Researcher: The surface our nanobody covers is a patch of helices and loops on a glutathione S-transferase from Alphaproteobacteria. Both chains are numbered sequentially, without antibody numbering.

The target is: MIKLYDTELSGNAYKVRLMLALLGLKYERASLDLKAGQQKNPDYLAKNPRGQVPFLEDGAFLVRDSSAILLYLALKYGNGKWYPKDIEGQAEVQQWLATATGDIAEGMARARAIALFNRPGDKAAAVKLAHDTLALMQTRLKQREWLATGEPTIADVACYPYAALSPQGGISLANAPAVVAWMRRIEKLPGYVGMPGLPAQA

The starting binder is: QVQLVESGGGLVQPGGSLRLSCVDSRSTLSDYYPNWYRQAPGKERELVAALFSEDAANYADSVKGRFTISRDNAKNTVYLQMRDLKPEDTAVYYCNLLVKLTGEPAPWGQGTQVTVSS

The two are predicted to dock like this:
């Protein structure tokens, strides 16, 4: 039985919900109240010392961090999809996973957190990084349908939530039409599910 | 062009309630993320509530549990139900709409004054 610990408004947790839905997997969802400190309960910290979401259990196997969870799900349940078998394709996927946890997180996700959750931080710096990251993605997607390979992979799942939510942080997508087109392609994938702020199921 | 009109403010005693309304007669509210902001004298405008879907909202910590944001798409109206009002809630309250696809904010309206004093 797959069990996912998450929160509804977290884009990182949503990456995992999206992947599970695209794979057609059933799972138990354990939503944590982060403002009540449930991620710091001793029972949770015993399983996940960082006390963060998302966190996944699959039987006896425990895995933290959204990118690691995406890789695990794709390799175990993807039936040869969502993660390429060739070394060059894997390197392409890995560079976009690094972008998702680096520049997207520090730019797009941070700008959203400041704007909508009153988090402290340097919004101007986050906005600048978000626009630089959009420009990188725009350049890549002008000639490609998907970020990493010729088919959708976990790279697309990892990068999509905070890019698509970035208008909530004041990041205009007006100059990134290829990125917007890519978002629409993801939203049309069989099994797509949204989160608050994104489209509902297709 | 979006044109926002806020209403429902007034003078109220501590512990009282008010319901603020924001009407948009020019556009389809479902294409937007509705938000409420407030600006107290001498302070920056701050987010009070953001509505992501009918059942999903975020609130500033100072108002959580006391304020509820909602909307009625048929009336193109956004609401802020305020309960257990405190003097620190005194501010001009503004609604705002962000375009879902671009994040472009609507022009600010005039706002509605809420004053909480004994």
């Amino acid at each position: 039985m797959i069990k996912l610990y998450d929160t509804e408004l977290s884009g990182n947790a949503y990456k995992v919900r999206l992947m599970l839905a695209l794979l057609g997997l059933k799972y138990e969802r354990a939503s944590l109240d982060l403002k009540a400190g449930q991620q710091k309960n001793p029972d949770y910290l015993a399983k996940n010392p960082r006390g963060q979401v998302p966190f996944l259990e699959d039987g006896a196997f425990l895995v933290r961090d959204s990118s690691a969870i995406l890789l695990y799900l794709a390799l175990k349940y993807g039936n040869g999809k969502w993660y390429p078998k060739d070394i060059e394709g894997q390197a392409e996927v890995q560079q976009w996973l690094a972008t998702a946890t680096g520049d997207i997180a520090e730019g797009m996700a941070r700008a959203r957190a400041i704007a909508l959750f009153n988090r402290p931080g340097d919004k101007a710096a986050a906005v600048k990084l978000a626009h630089d990251t959009l420009a990188l993605m725009q350049t890549r997607l002008k000639q490609r349908e998907w970020l990493a390979t010729g088919e959708p992979t976990i790279a697309d799942v990892a990068c999509y939530p905070y890019a698509a939510l970035s208008p909530q942080g004041g990041i205009s997508l007006a100059n990134a039409p290829a990125v917007v087109a890519w978002m629409r392609r993801i939203e049309k994938l069989p099994g797509y599910v949204g989160m608050p702020g994104l489209p509902a199921q297709a | 062009q979006v044109q926002l009109v806020e209403s429902g403010g007034g003078l109220v005693q501590p512990g009282g309630s008010l319901r603020l309304s924001c009407v948009d007669s020019r556009s389809t509210l479902s294409d937007y993320y509705p938000n409420w902001y407030r600006q107290a004298p001498g302070k920056e405008r701050e987010l009070v509530a953001a509505l992501f879907s009918e059942d999903a909202a975020n609130y500033a910590d100072s108002v959580k549990g006391r304020f509820t944001i909602s909307r009625d798409n048929a009336k193109n109206t956004v609401y802020l139900q305020m309960r257990d009002l405190k003097p620190e809630d005194t501010a001009v309250y503004y609604c705002n709409l962000l375009v879902k696809l671009t994040g472009e904010p609507a022009p600010w309206g005039q706002g509605t004054q809420v004053t909480v004093s004994s």

Modeller: Every structure here is computed, and every verdict on binding comes from a prediction of the interface, not a measurement. At the start, binder F52 in CDR2 lies against target L9, L116, F117, Q168 and P196. Binder Y33 and N58 hydrogen-bond to the backbone of target G197 and L116, respectively.

Researcher: What happens to affinity when A56T/V99D is introduced into the binder?

Modeller: Predicted affinity rises. In CDR2, A56 touches only target P196, while threonine also reaches L9 and hydrogen-bonds to E8. Its methyl and hydroxyl plausibly suit this partly greasy, partly polar spot. In CDR3, V99 has no steady contact, and aspartate just grazes target P167. The credit can't be divided, and both changes enter the running best.

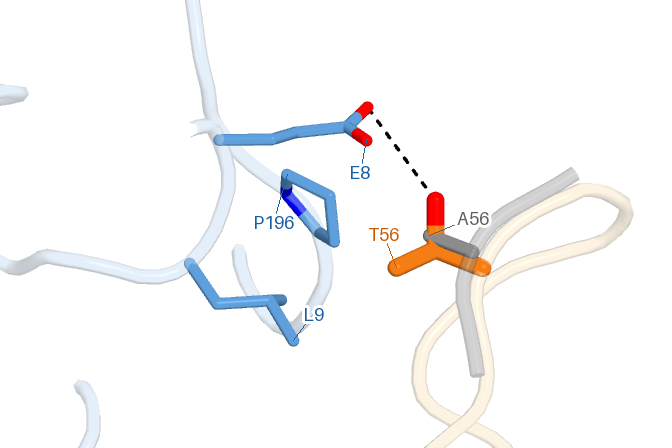
A56T beside target E8, L9 and P196, with the old side chain gray, the new one orange and target residues blue. Here and below, any dashes link polar atoms that lie close in one sampled model; the description keeps to bonds found in a majority of the models.

Researcher: Is the F52M/T56D variant going to bind the target worse?

Modeller: Yes, it is predicted to be far worse, with no reliable binding arrangement. Methionine replaces the flat ring at the middle of the CDR2 contacts with a flexible chain, and aspartate puts a negative charge where T56 bonds to the acidic target E8. Either could be responsible, and neither is kept.

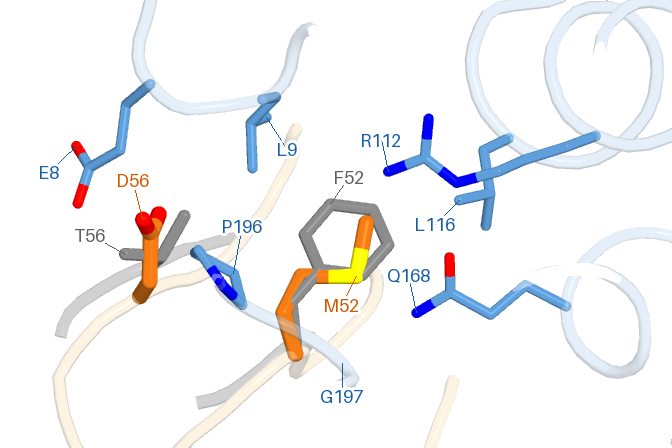
F52M/T56D with target residues including E8, L9, L116, Q168 and P196.

Researcher: Does P34L/E54K strengthen the binder's hold on the target?

Modeller: Yes, the predicted hold is stronger. Neither position 34 in CDR1 nor 54 in CDR2 makes steady target contact, before or after. The binder even loses the T56 hydrogen bond to target E8, the F52 backbone bond to G197 and the S53 contact with P196, so the contacts don't explain the gain. Both changes carry forward.

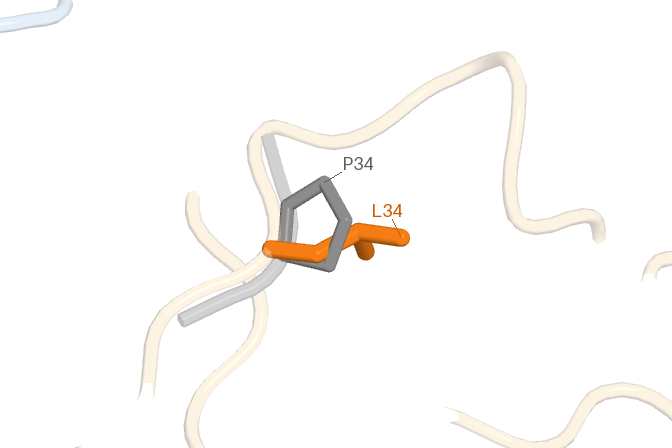
P34L, with no target residue near enough to be drawn.

Researcher: Should the G103S variant be considered a downgrade from the running best?

Modeller: Yes, a predicted downgrade. G103 in CDR3 only brushes target P167. Serine hydrogen-bonds to that residue's backbone and rests against P167 and G170, while binder T56 and T102 gain bonds to target E8 and S172. The added contacts don't account for the result. Perhaps the loop needs glycine's backbone freedom, and G103 stays.

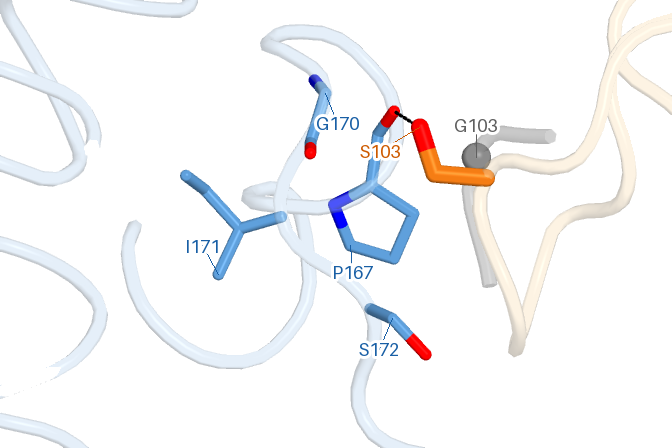
G103S near target P167, G170, I171 and S172.

Researcher: Does T56L/G103F leave the binder's affinity intact?

Modeller: No, computed affinity drops sharply, and the binder can't be placed with confidence. T56 lies against target L9 and P196, and G103 sits just off P167. Both replacements add hydrophobic bulk that may not fit there, though the pair can't be separated. Both are dropped.

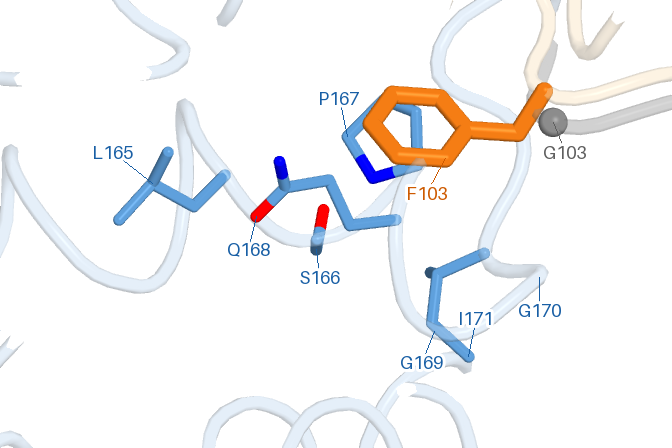
G103F laid onto the earlier design's pose, near target P167, Q168 and G170.

Researcher: What does N58Y/G103E do to affinity?

Modeller: Predicted affinity falls a long way, again without a dependable pose. N58 in CDR2 bonds to the backbone of target L116 and touches F117, and a much larger tyrosine is unlikely to reproduce that geometry. Glutamate also replaces the flexible glycine near target P167 with a charged side chain. Either may hurt, so the running best stands.

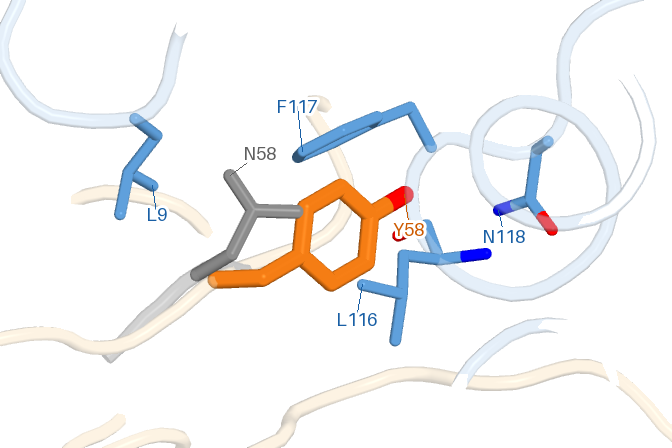
N58Y laid onto the earlier design's pose, near target L9, L116, F117 and N118.

Researcher: Will the A50F variant bind worse?

Modeller: No, it is predicted to bind better. A50 in CDR2 hardly reaches target L116, whereas phenylalanine sits against both L116 and Q168. Binder Y33 gains a hydrogen bond to Q168, binder L98 now touches Q168 too, and F52 recovers its backbone bond to target G197. The ring seems to fill spare room and settle its neighbours. This single change joins the running best.

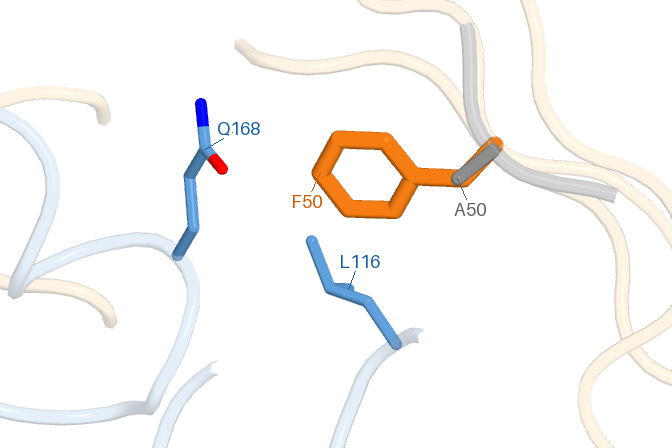
A50F beside target L116 and Q168.

Researcher: Does T102W tighten the binder's grip?

Modeller: No, modelled binding gets much weaker. T102 in CDR3 skims target P167 and the loop from G170 to A174. Tryptophan contacts A174 and V180, and its backbone bonds to that of L173. But binder L101 loses its own backbone bond and contact with L173, and L98 leaves Q168. The large ring apparently gains its contacts by displacing the rest of the loop, so T102 stays.

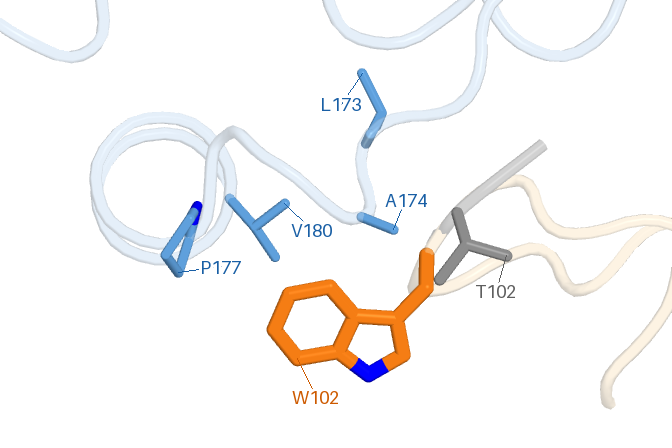
T102W near target L173, A174, P177 and V180, with the old binder laid onto the new pose.

Researcher: Would you call F52T/G103S a step down from the running best?

Modeller: Yes, a large predicted step down, with no trustworthy pose. Threonine is probably too small to span the surface that F52 covers, from target L9 and L116 to P196. Serine at 103, near target P167 and G170, is already unfavorable alone in an earlier design, so the blame may be shared. Neither is kept.

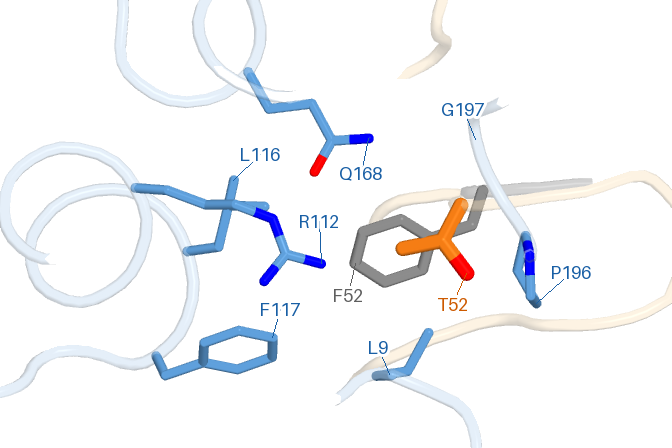
F52T laid onto the earlier design's pose, near target L9, L116, F117, Q168 and P196.

Researcher: Is affinity preserved with T56S/N58K?

Modeller: No, it is expected to drop steeply. Serine keeps the T56 contact with target P196. Lysine still touches target F117 but loses the N58 hydrogen bond to the L116 backbone, and binder F52 comes away from F117. Lysine also brings positive charge toward target K35, which may add to the cost. Both changes are set aside.

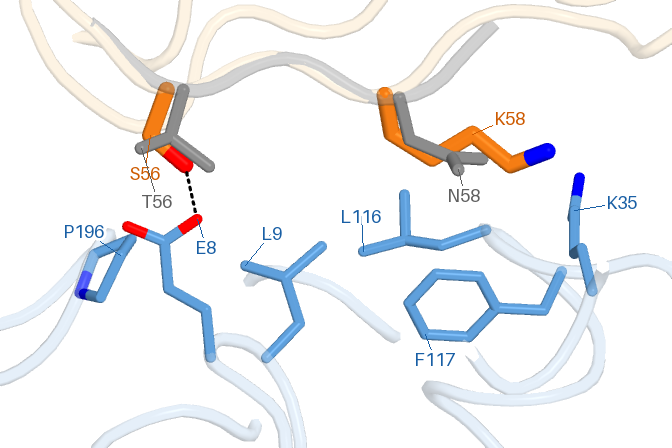
T56S/N58K with target E8, L9, K35, L116, F117 and P196.

Researcher: What happens to affinity with T56S alone?

Modeller: It falls in the prediction, though less than with the pair, which suggests N58K does harm of its own. Serine keeps the contact with target P196 and adds a hydrogen bond to E8, so that bond is evidently not enough to improve a design. Threonine's methyl may help with fit or loop shape, and T56 remains.

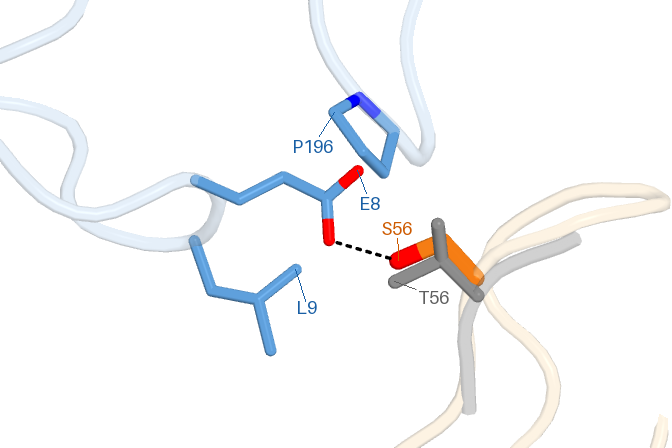
T56S beside target E8, L9 and P196.

Researcher: Is Y33R/L101F going to bind worse?

Modeller: Yes, far worse by prediction, and its placement is uncertain. Y33 in CDR1 both touches and hydrogen-bonds to target Q168 and G197, a combination that a flexible, charged arginine may not manage. L101 in CDR3 rests on target L173, with their backbones bonded, and a rigid ring could upset that fit. The effects can't be separated, and neither change is kept.

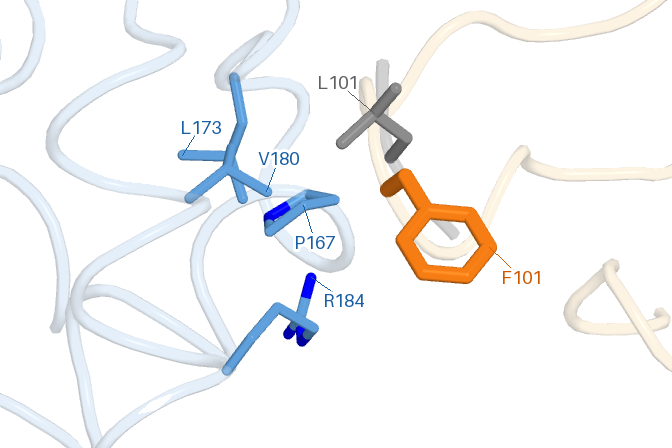
L101F laid onto the earlier design's pose, near target P167, L173, V180 and R184.

Researcher: Does F52S/L101V make binding stronger?

Modeller: No, predicted binding is much weaker, and no convincing pose emerges. Serine removes the ring that meets target L9, L116 and F117, while valine shortens the side chain resting on L173. Both give up hydrophobic surface, a likely cause, although neither is isolated. The running best is unchanged.

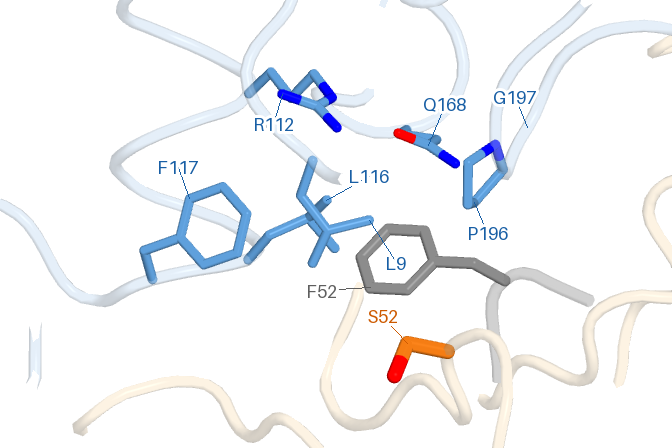
F52S with target residues including L9, L116, F117, Q168 and P196.

Researcher: Should N58D/Y59V count as a downgrade?

Modeller: No, the prediction makes it essentially a lateral move. Aspartate keeps the contact with target F117 and trades the bond to the L116 backbone for a salt bridge with K35, which may roughly compensate. Position 59, also in CDR2, only grazes K35 as either tyrosine or valine. With no clear gain, N58 and Y59 stay.

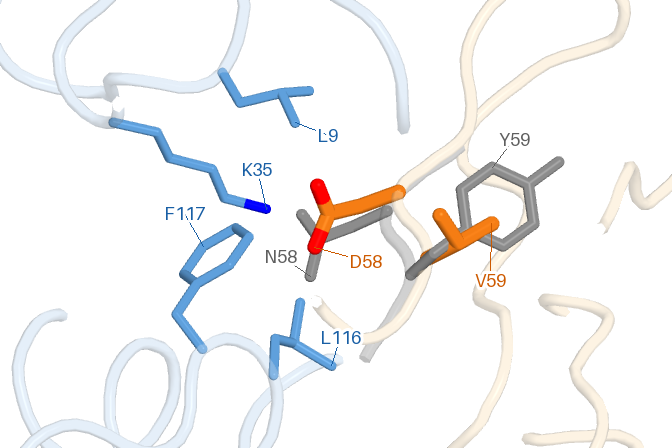
N58D/Y59V near target L9, K35, L116 and F117.

Researcher: Does F52I leave affinity intact?

Modeller: No, predicted affinity drops. Isoleucine keeps the contacts with target L9, L116 and P196, but loses F117, Q168 and the backbone bond to G197. Binder Y33 also stops resting against G197. Hydrophobicity alone seems insufficient here without the ring's breadth, so F52 is retained.

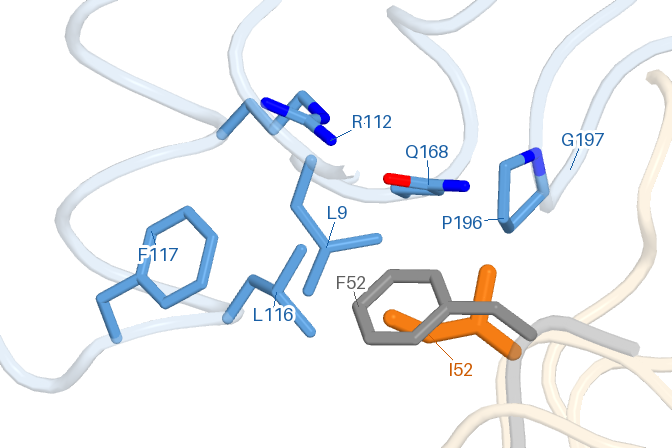
F52I with target residues including L9, L116, F117, Q168, P196 and G197.

Researcher: Which design comes out best overall?

Modeller: The one carrying P34L/A50F/E54K/A56T/V99D. It is predicted to bind far better than the start, with a confidently modelled interface.

Its sequence is: QVQLVESGGGLVQPGGSLRLSCVDSRSTLSDYYLNWYRQAPGKERELVAFLFSKDTANYADSVKGRFTISRDNAKNTVYLQMRDLKPEDTAVYYCNLLDKLTGEPAPWGQGTQVTVSS

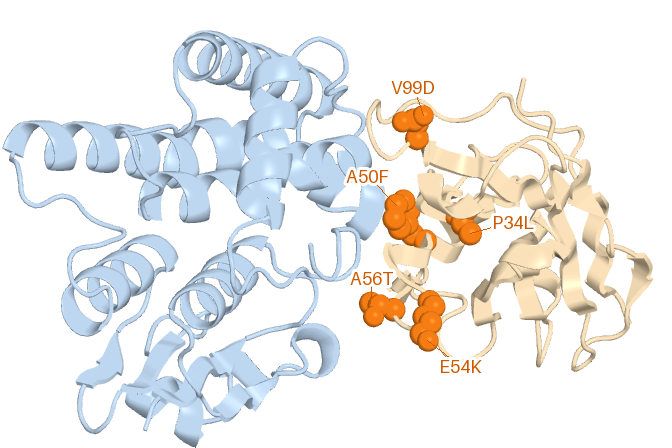
The whole final complex, with the target pale blue, the binder pale orange and side chains that differ from the start as orange spheres.

Researcher: So what does this target want from a binder?

Modeller: The predictions favor an aromatic centre. Binder F52 spans target L9, L116, F117, Q168 and P196, F50 fills in against L116 and Q168, and Y33 hydrogen-bonds to Q168 and G197. Framework L47 adds to the cover on target L116, and in CDR3, L98 meets target Q168 while L101 pairs with L173.

Around that centre they favor modest side chains: threonine at binder 56 by target P196, and asparagine at 58 for the L116 backbone. Aspartate at 58 is tolerated alongside Y59V, bridging to target K35, which is also the partner of binder D61 in the final design.

They argue against giving up the ring at 52, putting lysine at 58 or tryptophan at 102, and replacing G103. An added hydrogen bond is no guarantee either, since both G103S and T56S make one and are still predicted to bind worse.